A phenylalanine at the end of a helix, just where the chain turns into an acidic loop, marked this site on a bacterial DUF433 domain-containing protein. Beside it lay a hydrophobic patch of leucine, cysteine and methionine, edged with charged residues. The binder was a nanobody, and its variants were each compared with the running best. Every structure was computer-generated, and every effect on binding was predicted from those models rather than measured.

Target sequence: MPARLLYNGSNEDPMPHWQPAAYKEYQWIVADPQLLGGKLAIRGTRLAVSLILECLAGGMTLDDIDQSFDCDFPRQALPEVLKVASEFTDSFHVAA

Starting nanobody: EVQLVESGGGVVQPGGSLRLSCAASGFTVETSAMSWVRQAPGKGPEWVSYIIGRGGVIRYADSVKGRFTISRDNSKNTLYLQMNSLRPEDTALYYCAKPGLYFGDGDFDLSSQGTLVTVSS

Folding the sequences together gives this model.
């Protein structure tokens, strides 16, 4: 996790009303260099799309994610998480 | 009262090992997202590893994969970082943290004070 993990320790929020840039036309996926070093993230959170995918792959439910991060994970984001993952994996191929 | 207290830092030669501990009170480690973070002299914080929830989802930074192992003892409500094959570039102040879920204003992480790990000849 990037430098803002330790908010009380050393970092201040430099832009109180800043909002991250939307990724393409997604409502719930953002991509901004100032958030997680530009990793795809869930709007309104510091949760990377890749982290959510890892949690789901590990057998966690959305309720488990809520409990683990003390959050109300936006359920509407899940279809977009899966769609963006599908797009990225479709564009990758191993050369013969 | 919510607290994280870490221990286990010290001076070690390259190739050596250390085990860091982080005792939590006021919340349950087993059902939380927990992480280790380090800050080398003159640099910004770098996340090292995390372990998440009852499923125990684990990730490591590329710089420590294969050398460091995160674990927990749920009966002691304690998080661990086993550091093997230590290198001079691992020299840093190491913290444990319970990451907050936010961007913008409002939320912040709970973290320990930090324990110094020095890897030198």
């Amino acid at each position: 996790m990037p430098a803002r993990l330790l908010y009380n320790g050393s970092n201040e929020d430099p832009m109180p009303h800043w909002q991250p840039a939307a990724y393409k036309e997604y409502q719930w996926i953002v991509a901004d260099p100032q958030l997680l070093g530009g990793k795809l993230a869930i709007r309104g959170t510091r949760l990377a799309v890749s982290l959510i995918l890892e949690c789901l792959a590990g057998g966690m439910t959305l309720d488990d994610i809520d409990q683990s991060f003390d959050c109300d994970f936006p359920r509407q984001a899940l279809p977009e998480v899966l769609k963006v993952a599908s797009e990225f994996t479709d564009s990758f191929h191993v050369a013969a | 009262e919510v607290q994280l207290v870490e221990s286990g830092g010290g001076v070690v030669q390259p190739g050596g090992s250390l085990r860091l501990s982080c005792a939590a009170s006021g919340f349950t480690v087993e059902t939380s997202a927990m992480s280790w973070v380090r800050q080398a002299p003159g640099k910004g914080p770098e996340w090292v590893s995390y372990i998440i929830g009852r499923g125990g989802v684990i990730r490591y930074a590329d710089s420590v994969k294969g050398r460091f192992t995160i674990s927990r003892d749920n009966s002691k409500n304690t998080l661990y970082l086993q550091m093997n094959s230590l290198r001079p570039e691992d020299t840093a102040l190491y913290y444990c943290a319970k990451p907050g879920l936010y961007f913008g204003d409002g939320d912040f992480d709970l973290s320990s004070q930090g324990t110094l790990v020095t890897v030198s000849s």

Numbering ran sequentially along each chain, without an antibody scheme. At the start, the nanobody's Ala33 lay against that phenylalanine, Phe69, and shared a backbone hydrogen bond with the target's Ser68. The binder's Tyr50, Ile52 and Val57 covered the hydrophobic patch, and its Lys98 formed a salt bridge with the target's Asp70. In the nanobody's third binding loop, Leu101, Tyr102 and Phe103 lay along the target loop from Gly44 to Leu47.

The first design combined p.Gly53Asn with p.Tyr102Glu and scored below the start. Gly53 had grazed the target's Ser68, while Tyr102 had rested against its Tyr7 and Arg46. The variant could not be placed reliably, so possible crowding at one position could not be separated from loss of the aromatic ring at the other.

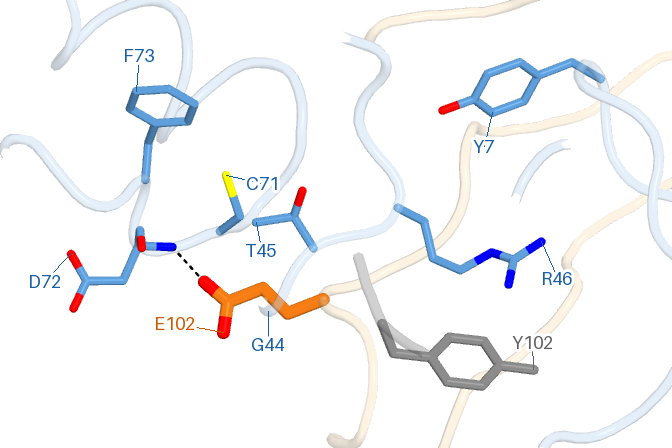
The p.Tyr102Glu mutation, with the old side chain gray, the new one orange and target residues, including Tyr7, Arg46 and Asp72, blue. Here and below, any dashes link polar atoms that lie close in one sampled model; some don't hold up in repeat predictions, and the text doesn't count them.

The p.Ala33Gln mutation was expected to hurt badly. Alanine had fitted its methyl group against the target's Phe69 while its backbone bonded to Ser68, and glutamine gave no dependable model of the complex. Where two backbones approach so closely, there is probably little room for a long side chain.

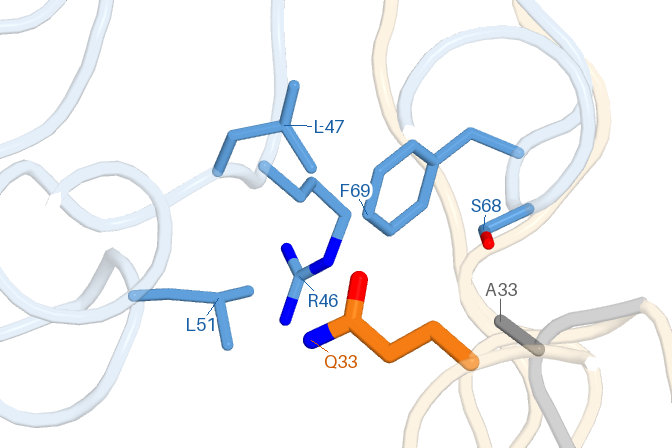
The p.Ala33Gln mutation beside the target's Leu47, Ser68 and Phe69.

With p.Ile52Phe, the design scored far below the running best. Isoleucine had nestled among the target's Leu51, Cys55, Met60 and Phe69. No trustworthy arrangement emerged for phenylalanine, whose rigid ring was presumably hydrophobic enough but a poor match in shape.

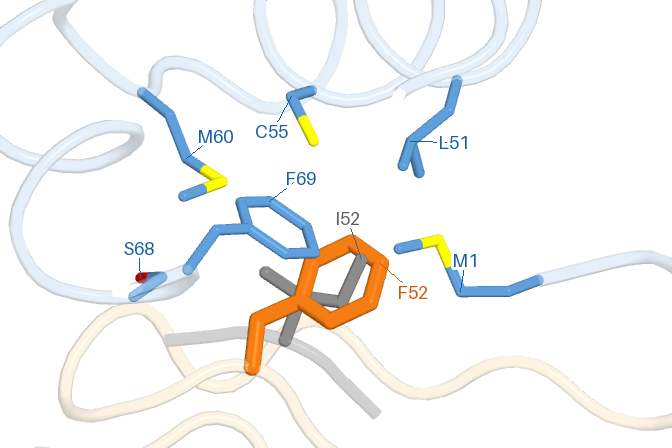
The p.Ile52Phe mutation among the target's Leu51, Cys55, Met60 and Phe69.

A larger ring, p.Ile52Trp, was also expected to hurt severely. It replaced the same snug isoleucine contacts and left the nanobody's placement uncertain, again suggesting that this hollow could not take an aromatic side chain.

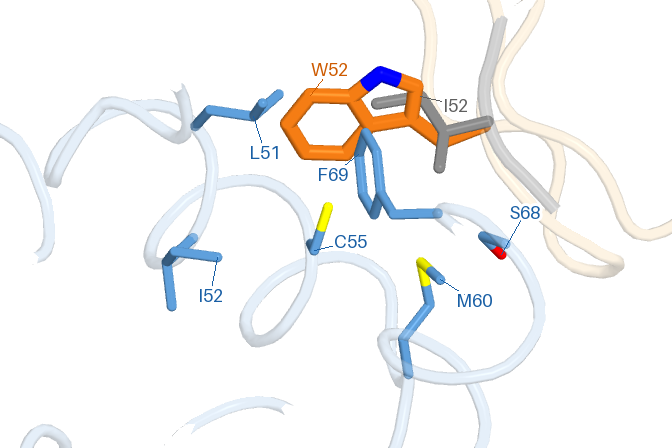
The p.Ile52Trp variant laid onto the earlier design's pose, near the target's Leu51, Cys55, Met60 and Phe69.

The p.Leu101Pro design scored above the start and became the running best. Leucine had touched the target's Thr45, Leu47 and Cys71. The nanobody now shifted, with proline against Leu47, Phe69 and Cys71 and its backbone hydrogen-bonded to that of Arg46. The same target arginine gained a hydrogen bond from the binder's Tyr102 backbone and salt bridges with its Asp107 and Asp109. Proline restricts backbone rotation, so it may have held the loop in a shape that suited this surface.

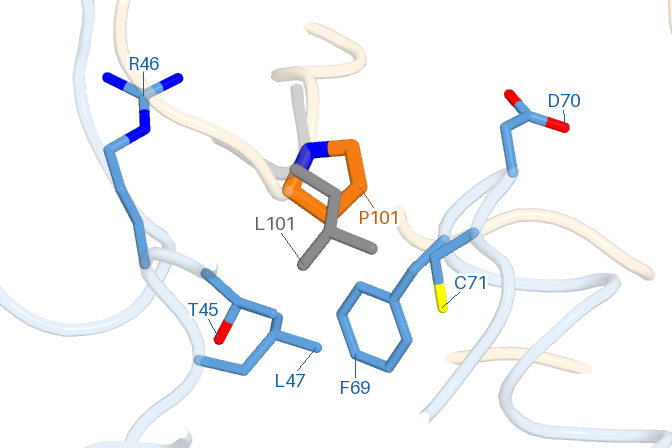
The p.Leu101Pro mutation with the target's Arg46, Leu47, Phe69 and Cys71.

On that background, p.Ile52Pro scored far below the running best. The isoleucine had still been contacting the target's Leu51, Cys55, Met60 and Phe69, and proline yielded no convincing complex. It probably filled the hollow poorly and may also have distorted the binder's strand.

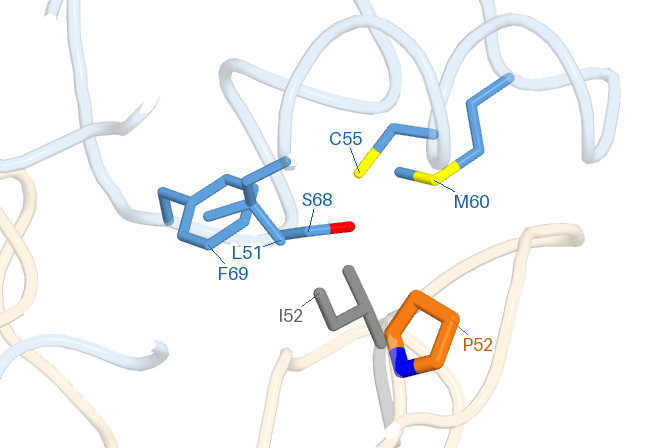
The p.Ile52Pro variant superimposed on the earlier design's pose, with the target's Leu51, Cys55, Met60 and Phe69.

Removing a hydroxyl group through p.Tyr102Phe was expected to hurt. In the shifted interface, Tyr102 had lain against the target's Thr45 and Cys71, bonding to Arg46 through its own backbone and also to the backbone of Asp72. Phenylalanine kept the packing without those hydrogen bonds, and the binder's Asp107 lost its salt bridge to Arg46. The hydroxyl seemed to help fix the loop in place.

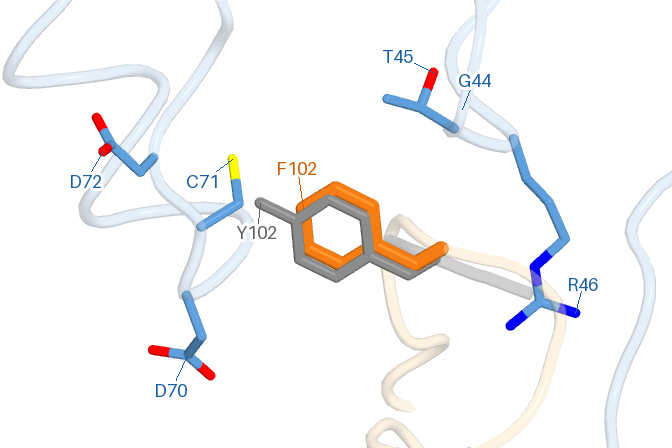
The p.Tyr102Phe mutation near the target's Thr45, Arg46, Cys71 and Asp72.

Next came p.Lys98Arg, which scored far below the running best. Lysine had paired with the target's Asp70 and hydrogen-bonded to the backbone of Ser68. Arginine preserved the charge but could not be modelled reliably at the interface, perhaps because its broad guanidinium group did not fit where the compact amine had.

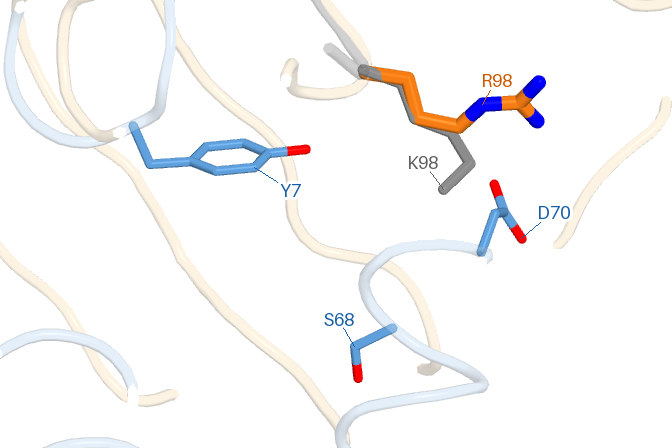
The p.Lys98Arg variant laid onto the earlier design's pose, beside the target's Tyr7, Ser68 and Asp70.

The design carrying p.Tyr102Leu scored below the running best. Leucine stayed against the target's Thr45 and made a backbone hydrogen bond to Arg4, but gave up tyrosine's contacts with Arg46, Cys71 and Asp72. The salt bridge from the binder's Asp107 to Arg46 disappeared again. A purely hydrophobic side chain apparently did only part of tyrosine's job.

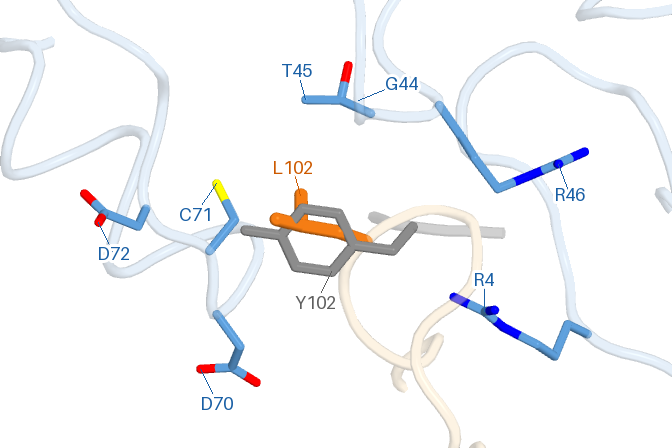
The p.Tyr102Leu mutation with the target's Arg4, Thr45, Arg46 and Cys71.

For p.Ser32Tyr, the expectation was that it would hurt greatly. Serine had only brushed the target's Ser68, and tyrosine produced no credible binding geometry. So slight a contact did not explain the drop, though a bulky ring could have disturbed the close approach of neighbouring Ala33.

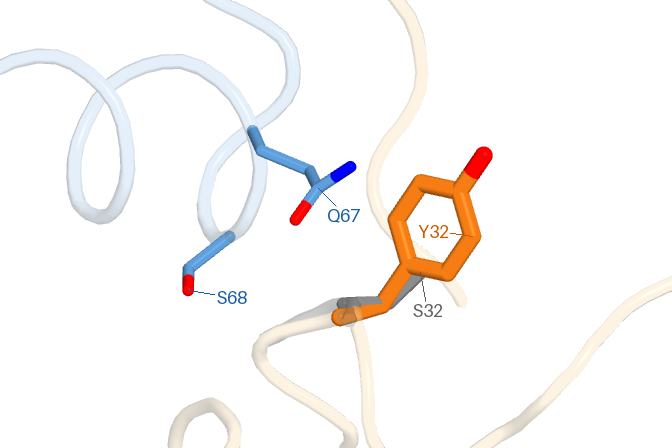
The p.Ser32Tyr mutation next to the target's Gln67 and Ser68.

One residue earlier, p.Thr31Lys scored below the running best. Threonine had rested on the target's Gln67, whereas lysine merely skimmed Met60 and Asp64, with the nanobody in a different orientation. The new charge found no salt bridge to offset the lost packing.

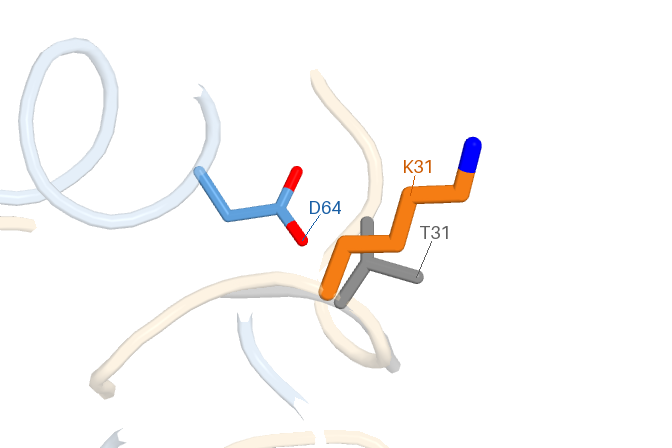
The p.Thr31Lys mutation near the target's Asp64, with the old binder laid onto the new pose.

Together, p.Ser35Asp and p.Tyr50His were expected to help, and both joined Pro101 in the running best. Ser35 had made no consistent contact, and aspartate just reached the target's Leu5. Histidine kept tyrosine's hydrogen bond to the target's Glu54 but not its packing against Leu51. The binder's Ile52 also let go of Leu51, and its Asp107 parted from Arg46. These changes, mostly losses, did not account for the improvement, and neither mutation could be credited alone.

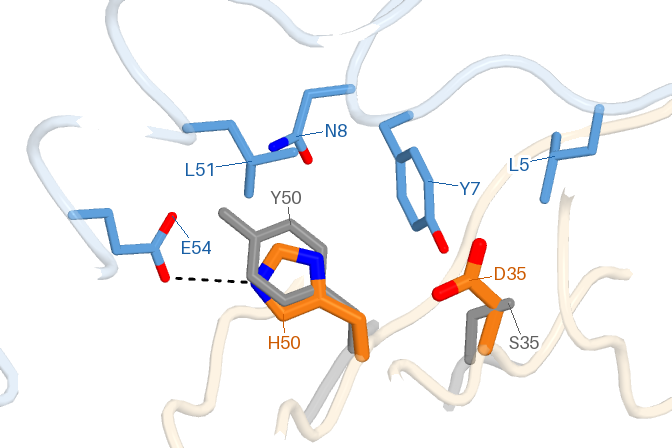
The p.Ser35Asp and p.Tyr50His mutations with the target's Leu5, Leu51 and Glu54.

Pairing p.Gly53Ala with p.Arg59Leu gave a design that scored far below the new running best. Gly53 had lightly touched the target's Ser68, while Arg59 had lain along Glu54 and formed a salt bridge with it. The resulting complex was too uncertain to interpret. Losing the charge pair, adding a methyl group at the glycine, or both could have been responsible.

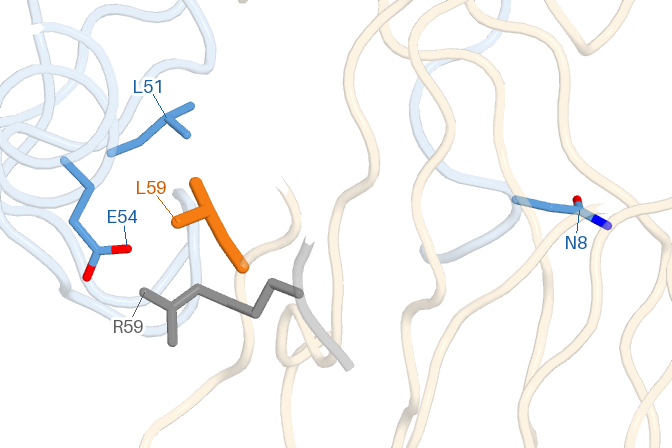
The p.Arg59Leu mutation beside the target's Asn8, Leu51 and Glu54.

Tried again with Asp35 and His50 present, p.Tyr102Leu scored far below the running best. Leucine settled against the target's Leu47 and Cys71 without tyrosine's hydrogen bonds, and the nanobody moved. The binder's Gly100 and Pro101 lost their backbone bonds to Arg46, and Pro101 came away from Leu47. This spread of damage along the loop may explain why the same mutation cost more here.

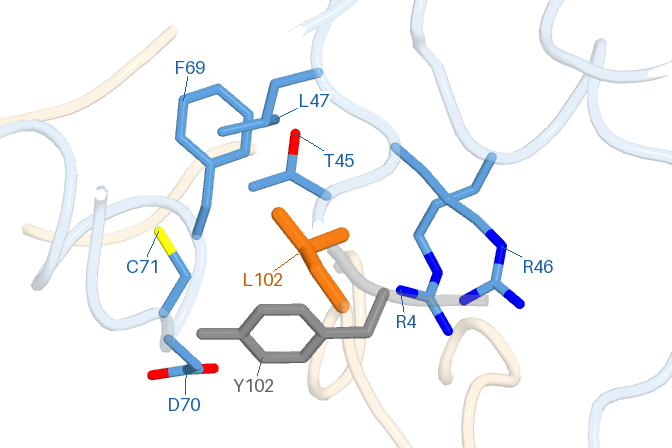
The p.Tyr102Leu mutation among the target's Thr45, Arg46, Leu47 and Cys71.

The p.Gly55Gln design scored above the running best and replaced it. Glycine had made no lasting contact, whereas glutamine lay against the target's Met60 and hydrogen-bonded to Asp64. Its methylene groups and amide tip seemed well suited to this boundary between hydrophobic and acidic surface. Elsewhere, the binder's Tyr95 gained contact with the target's Leu5, while its Gly100 and Asp109 lost their links to Arg46.

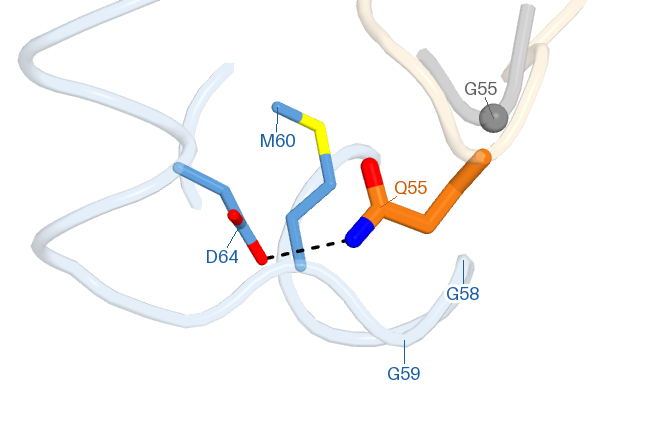
The p.Gly55Gln mutation with the target's Gly58, Gly59, Met60 and Asp64.

Introducing p.His50Asn was expected to hurt. Histidine had hydrogen-bonded to the target's Glu54, but asparagine only grazed Leu51, probably lacking the reach of either histidine or tyrosine. The binder's Val57 and Arg59 gained packing against the target's Cys55 and Leu51, respectively. However, Arg59 also came close to the like charge of the target's Lys39, and the binder's Trp47 lost contact with Pro2.

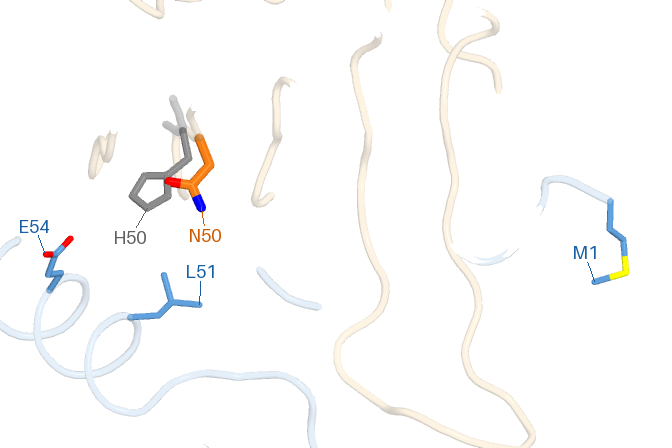
The p.His50Asn mutation near the target's Met1, Leu51 and Glu54.

The best design overall carried p.Ser35Asp, p.Tyr50His, p.Gly55Gln and p.Leu101Pro. It scored far above the start, and its interface was predicted with confidence.

Final nanobody: EVQLVESGGGVVQPGGSLRLSCAASGFTVETSAMDWVRQAPGKGPEWVSHIIGRQGVIRYADSVKGRFTISRDNSKNTLYLQMNSLRPEDTALYYCAKPGPYFGDGDFDLSSQGTLVTVSS

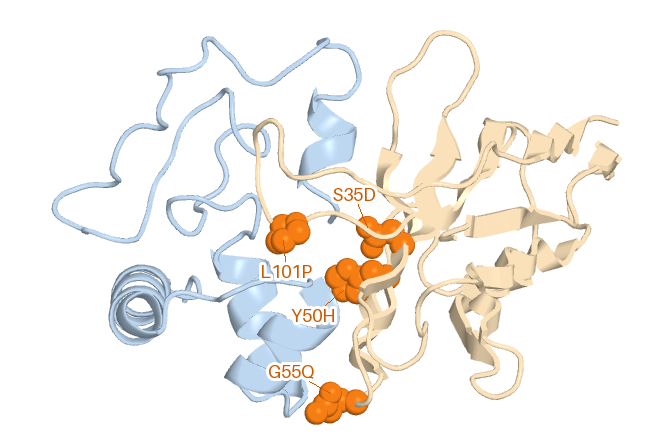
The whole final complex, with the target pale blue, the binder pale orange and the side chains that differ from the start shown as orange spheres.

Against the target's helices, the predictions favored a close fit: small binder residues at 32 and 33 beside Ser68 and Phe69, threonine at 31 on Gln67, and a branched isoleucine at 52 against Cys55, Met60 and Phe69. Around that core they favored polar side chains able to reach the target's acids, with His50 and Arg59 meeting Glu54, Gln55 meeting Asp64, and Lys98 meeting Asp70. Asp35 was supported only in company with His50, and Gly53 and Arg59 were never changed alone.

Along the target's loops, the preferred binder had proline at 101, bonded backbone to backbone with Arg46, and tyrosine at 102, supplying both a ring and a hydroxyl. Its Phe103 lay on the target's Trp18, and its Asp107 and Asp109 ended up paired with Arg4, although these positions were never varied. The predictions argued against added bulk at 32 or 33, aromatics or proline at 52, lysine at 31, asparagine at 50 and leucine at 102, and even against such conservative swaps as arginine at 98 or phenylalanine at 102.